# A helical minibinder against a Rieske protein

The site on this Rieske (2Fe-2S) protein from Gammaproteobacteria poses a problem of mixed chemistry. Its loops present aromatic rings, proline and glycine, while the neighbouring strands carry arginine, lysine and asparagine. A binder must cover nonpolar surface while accommodating the polar groups beside it. All structures and binding outcomes here are computed predictions, not experimental measurements.

Target sequence: MWCDVLAIEELPQGHQRCRNVNGRKLLLLHTEKGLYALENRCPHADFPLYGGRVEANAIRCPSHGARFNLDDGEPLQSSHIGPAKTYPVMRRDGRVLVQIDEDTSGSTEW

Starting binder: SEAERLRKELEKIAKKYFPEDVQMLVEWVIFVAEQFEKEGEKLLKYALKKLKKYKKALKKAKKEGKSAAEVFKILQKLSKELADAAEDVLINQ

The 93-residue binder meets the target through helices 2 and 4 and its C-terminal tail. Each trial alters the working design, meaning the best binder so far, which begins as the starting sequence.

## Contacts around target Pro48 and Tyr50

If glutamine is introduced in place of Ala83 on helix 4, binding is predicted to weaken. The alanine methyl rests against target Pro48, whereas the variant has no reliable placement on the target. A longer, polar side chain may fit poorly against the proline ring.

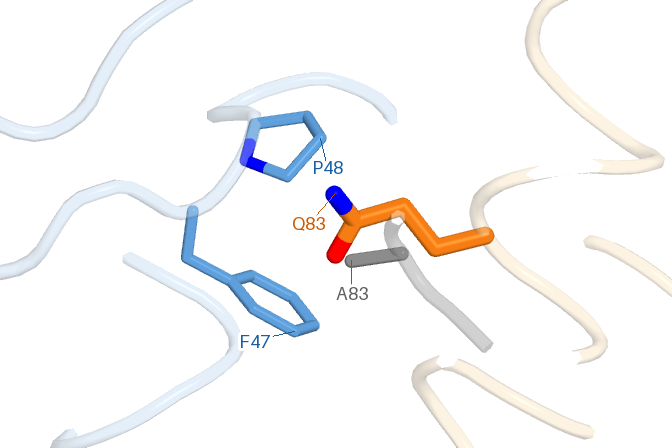
Glutamine (orange) in place of binder Ala83 (gray), with target Phe47 and Pro48 (blue). These views use one predicted model apiece and draw its polar contacts as dashes; the text counts only contacts that most of the models share.

Against the working design, threonine in place of Phe31 on helix 2 likely loses on binding. The phenyl ring covers target Tyr50 and Gly51, and without it the complex becomes uncertain. Glycine leaves backbone exposed, which a broad ring presumably covers better than a short, branched side chain.

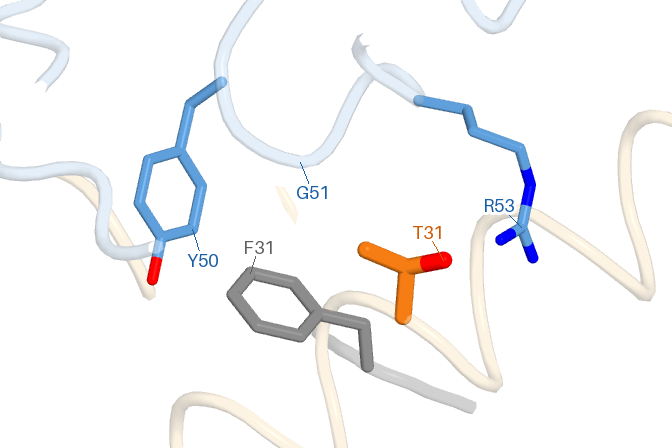
Threonine in place of binder Phe31, with target Tyr50, Gly51 and Arg53.

Of the two, the working design and a variant with phenylalanine in place of Leu90, the better predicted binder is the working design. This helix 4 leucine lies against target Tyr50, and the variant finds no dependable binding mode. Both residues are nonpolar, so shape probably matters here.

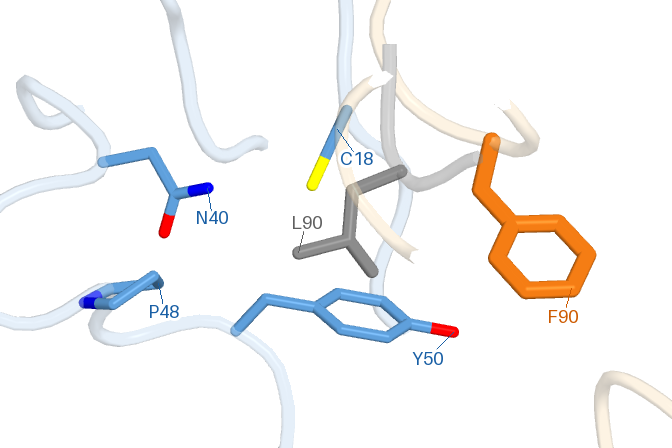
Phenylalanine in place of binder Leu90, with target Cys18, Asn40, Pro48 and Tyr50.

## The edge at target Ser63 and His64

With valine in place of Phe72 on helix 4, binding is expected to improve. Phenylalanine contacts target Ser63 and His64; valine makes no lasting contact, but binder Gln76 gains a hydrogen bond to target His64. Removing the ring may let these polar groups approach. Val72 is carried forward.

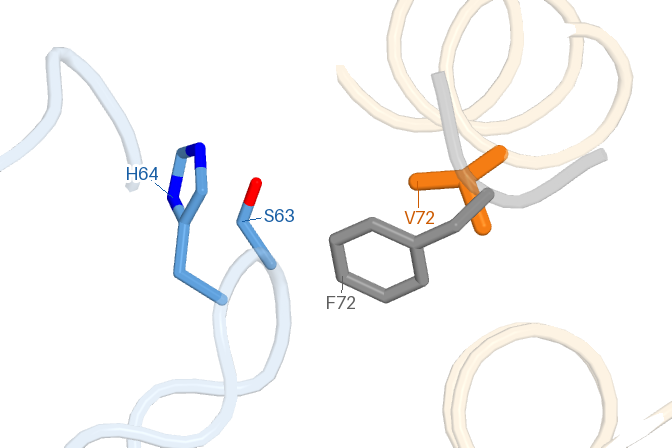
Valine in place of binder Phe72, with target Ser63 and His64.

## The paired faces of helices 2 and 4

Against the working design, arginine in place of Phe31, with lysines in place of Gln76 and Ile91, likely loses by a wide margin. Phe31 covers target Tyr50 and Gly51, Gln76 hydrogen-bonds to target Ser63 and His64, and Ile91 meets target Cys18 and the Arg19 backbone region. The variant has no trustworthy pose. Added positive charge may suit this partly basic site poorly, but the changes cannot be judged separately.

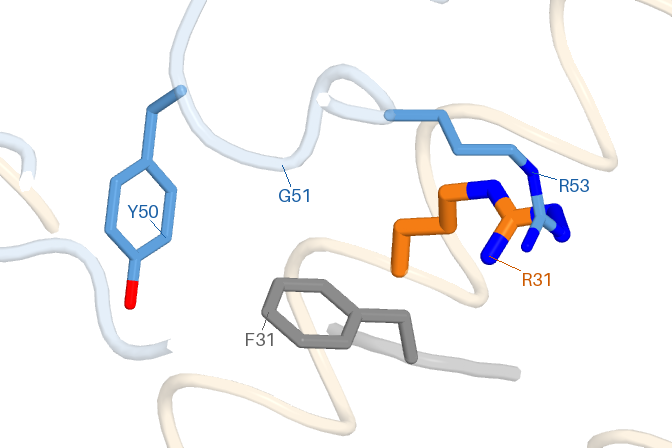
Arginine in place of binder Phe31, with target Tyr50, Gly51 and Arg53.

The next trial puts alanine in place of Leu25, leucine in place of Gln76 and arginine in place of Leu90; the working design is by far the better predicted binder. Leu25, on helix 2, only grazes target Pro62 and Ser63. Leucine cannot reproduce the side-chain hydrogen bonds of Gln76, and arginine brings charge to where Leu90 meets target Cys18 and Tyr50. Any of these changes could contribute to the unresolved pose.

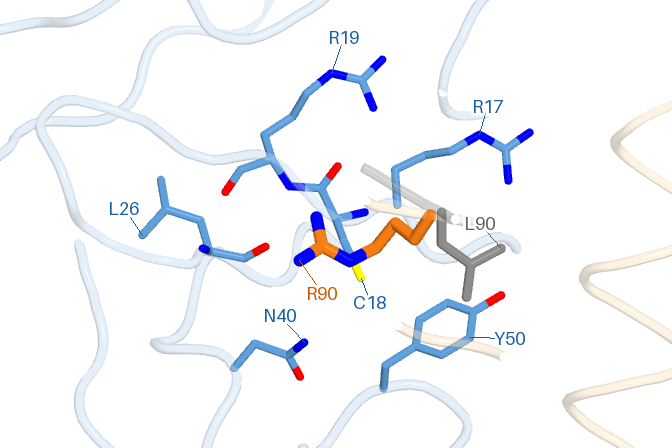
Arginine in place of binder Leu90, overlaid on the earlier pose, with target Arg17, Cys18 and Tyr50.

If arginine is introduced in place of Phe31, glutamate in place of Lys38 and proline in place of Glu41, modelled binding weakens. Of the original residues, only Phe31 holds the target steadily, and the variant cannot be placed with confidence. Loss of the ring is a plausible cause, although proline could also disturb helix 3.

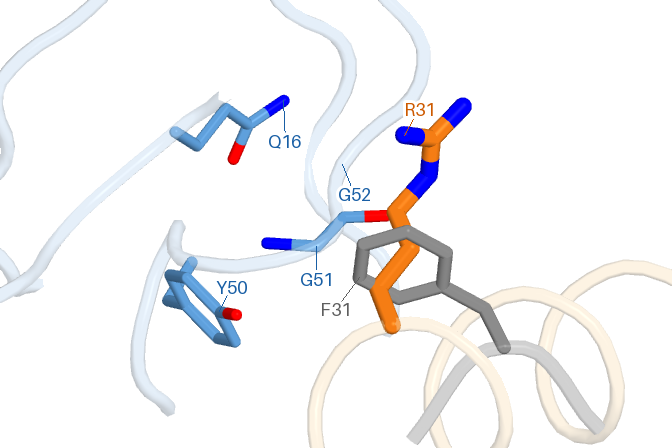
Arginine in place of binder Phe31, with target Gln16, Tyr50, Gly51 and Gly52.

## Helix 2 and target Phe47

Against the working design, alanine in place of Met24 together with lysine in place of Val72 likely wins by a wide margin. The binder shifts: Met24 lay against target Arg60 and Gly65, whereas Ala24 sits on target Phe47. Binder Leu25 also reaches that ring, and binder Trp28 trades contact with target Gly51 for Pro48 and the surface of Tyr50. Binder Glu27 loses its salt bridge to target Arg53, and binder Gln76 its hydrogen bond to target Ser63.

Position 72 has no steady contact before or after. The small alanine may let helix 2 settle onto the nonpolar loop, though neither change is tested alone. Both are carried forward.

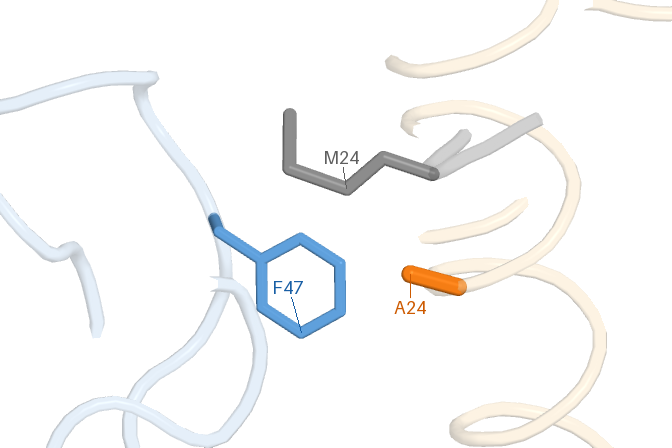
Alanine in place of binder Met24, with target Phe47 and the old binder overlaid on the new pose.

## The aromatic loop and adjoining strands

With arginine in place of Phe31 and lysines in place of Glu34 and Ile91, the variant is much the poorer predicted binder of the two. Glu34, on helix 2, has no steady partner, but Phe31 still covers target Tyr50 and Gly51, and Ile91 lies along target Cys18, Arg19, Asn20 and Lys25. No convincing complex emerges. Lost nonpolar packing and repulsion from the basic strands are both possible reasons.

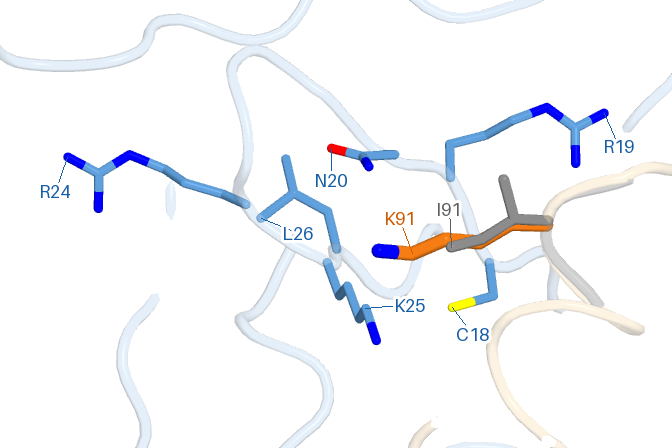
Lysine in place of binder Ile91, overlaid on the earlier pose, with target Cys18, Arg19, Asn20 and Lys25.

If histidine is introduced in place of Leu90, binding is predicted to weaken sharply. Leucine fits against target Cys18 and Tyr50, while the variant has no settled orientation. As with phenylalanine, a flat ring seems a poor substitute, and this one is also polar.

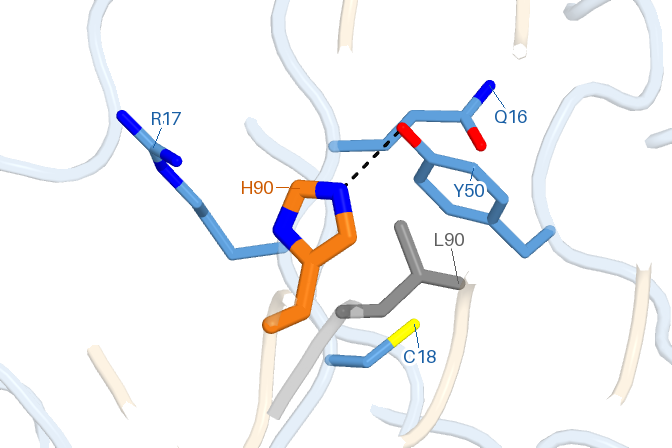
Histidine in place of binder Leu90, with target Gln16, Arg17, Cys18 and Tyr50.

Against the working design, methionine in place of Trp28 likely loses heavily on binding. Tryptophan spans target Phe47, Pro48, Tyr50 and Pro62 and hydrogen-bonds to the Tyr50 backbone. Methionine offers neither the broad ring nor its NH donor, which probably explains why the pose becomes unreliable.

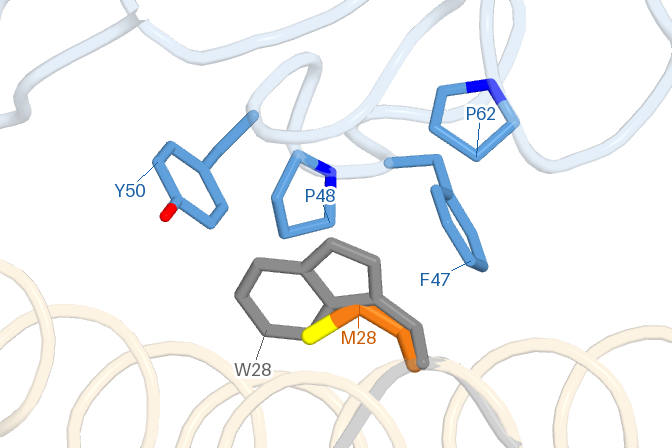
Methionine in place of binder Trp28, overlaid on the earlier pose, with target Phe47, Pro48, Tyr50 and Pro62.

## The polar rim and outer helices

Between the working design and a variant with leucine in place of Ala24, asparagine in place of Gln35 and glutamine in place of Glu87, the predictions strongly favor the working design. Leu24 only brushes target Phe47, Ser63 and His64. On helix 2, the shorter Asn35 loses the packing and hydrogen bond that Gln35 makes with target Tyr50.

On helix 4, Gln87 keeps the hydrogen bond to target Asn40 but gives up salt bridges to target Lys25 and Arg41. Binder Asp84 also loses its bridge to target Arg41, and binder Ile91 its contact with target Lys25. No single change can be assigned the loss.

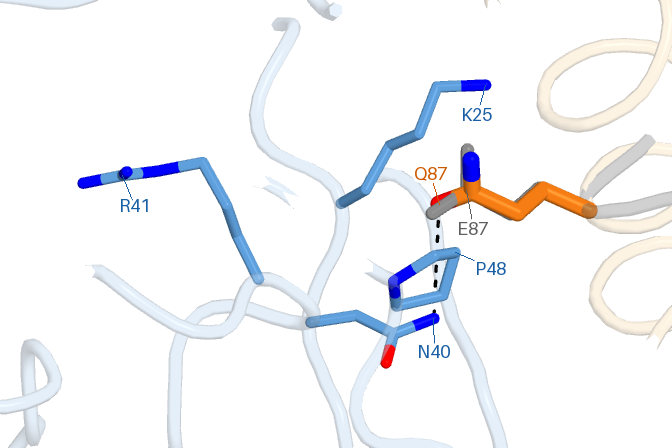
Glutamine in place of binder Glu87, with target Lys25, Asn40, Arg41 and Pro48.

If lysine is introduced in place of Glu64 on helix 3, computed binding stays about the same. Neither residue engages the target steadily, consistent with a neutral charge reversal. Glu64 is retained.

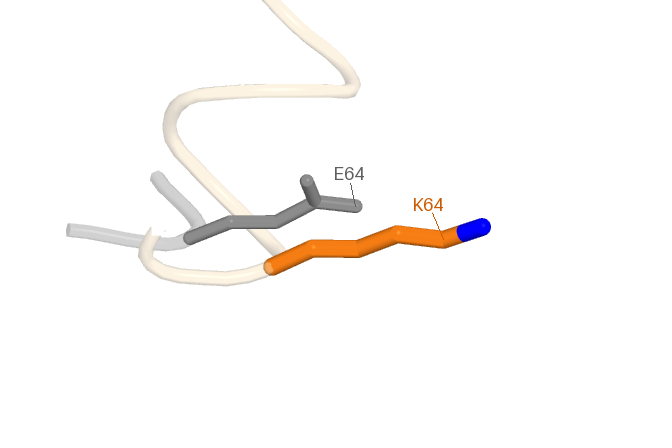
Lysine in place of binder Glu64, with no target residue close enough to draw.

Against the working design, lysine in place of Glu11, asparagine in place of Tyr17 and glutamine in place of Glu87 together likely win on binding. The helix 1 positions, 11 and 17, make no lasting target contact. Gln87 again keeps its bond to target Asn40, while positions 84 and 87 lose the same salt bridges. Binder Lys80 now approaches the like-charged target Lys25.

Binder Ile91 leaves target Asn20 and Lys25 but gains a backbone hydrogen bond with target Arg19, and binder Gln93 gains a hydrogen bond to target Tyr50. These mixed contacts do not clearly explain the gain. All three changes are carried forward, suggesting that the preceding Gln87 variant suffered mainly from its other changes.

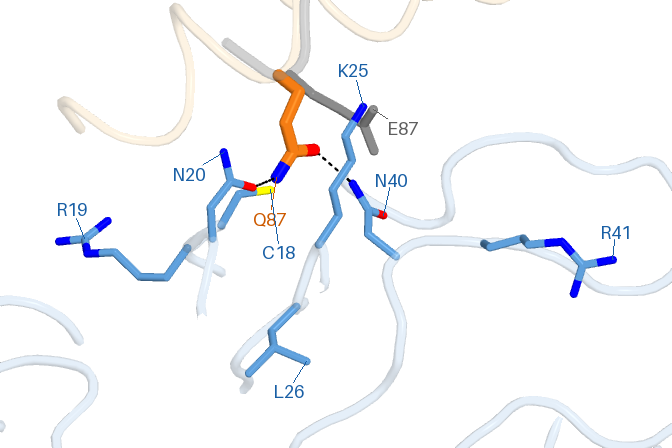
Glutamine in place of binder Glu87, with target Cys18, Arg19, Asn20, Lys25, Asn40 and Arg41.

## Along helix 4

Of the two, the working design and a variant with arginine in place of Ser79, the better predicted binder is the variant. Serine has no steady partner at this stage, while arginine just reaches target Ala45 and Asp46. Attraction to the aspartate may help, although no salt bridge is seen. Arg79 is carried forward.

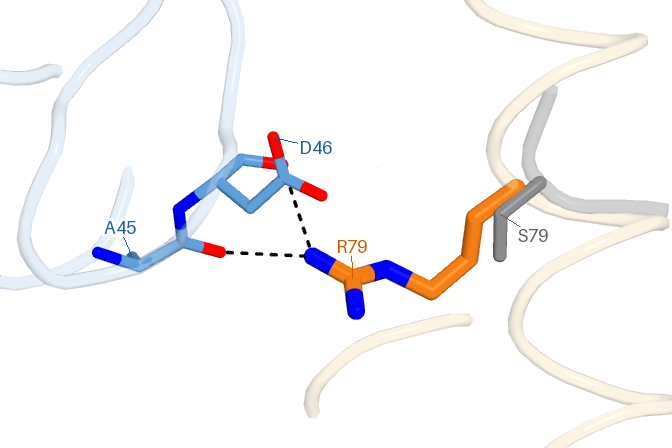
Arginine in place of binder Ser79, with target Ala45 and Asp46.

If lysine is introduced in place of Leu90, binding is expected to weaken greatly. Leucine remains against target Cys18 and Tyr50, and the variant yields no credible complex. Together with the other replacements here, this suggests a need for a compact, nonpolar side chain.

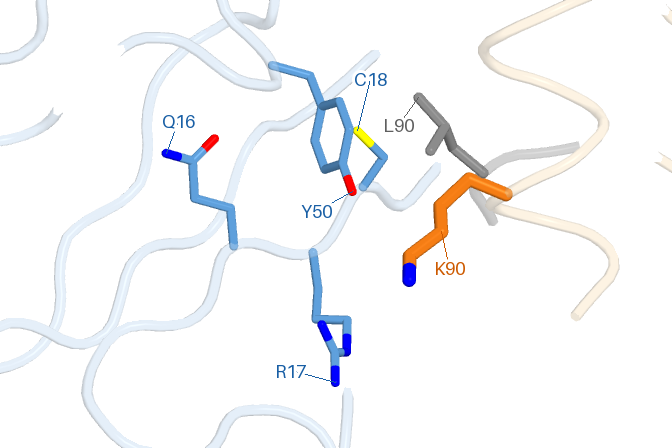
Lysine in place of binder Leu90, overlaid on the earlier pose, with target Gln16, Arg17, Cys18 and Tyr50.

## The complete interface

The best design carries Lys11, Asn17, Ala24, Lys72, Arg79 and Gln87. It is predicted to bind far better than the start, with a confidently modelled interface.

Final binder: SEAERLRKELKKIAKKNFPEDVQALVEWVIFVAEQFEKEGEKLLKYALKKLKKYKKALKKAKKEGKSAAEVKKILQKLRKELADAAQDVLINQ

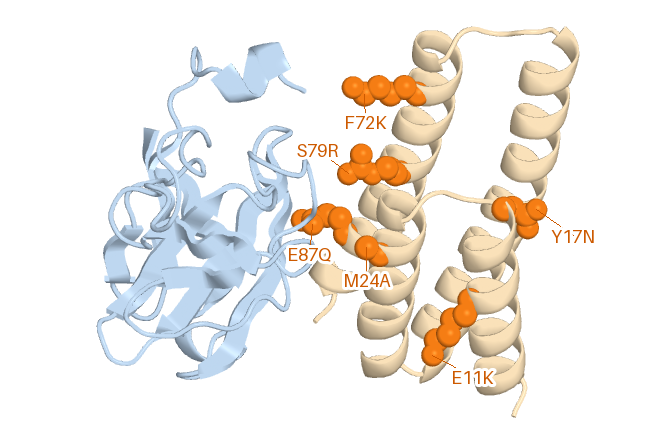
The final complex, with the target pale blue, the binder pale orange and side chains that differ from the start as orange spheres.

The predictions favor nonpolar coverage of the target loop from Phe47 to Gly51. On the binder, this means tryptophan at 28 for its breadth and hydrogen bond, phenylalanine at 31, and leucine at 90 against target Cys18 and Tyr50. Binder Ala24 and Leu25 meet target Phe47, while binder Val32 and Gln35 support the contact with target Tyr50. A small residue at 24 appears preferable, though that evidence comes from combined changes.

At the rim, the favored binder uses Gln87 to hydrogen-bond with target Asn20 and Asn40, Ile91 to bond through the backbone with target Arg19, and Asp84 to pair with target Lys25. It also places Arg79 near target Asp46. Individual salt bridges seem less important than the central packing, since some disappear as predicted binding improves.

The predictions argue against phenylalanine at binder position 72, glutamine at 83 in the starting pose, methionine at 28, polar or charged residues at 31, and rings or positive charges at 90.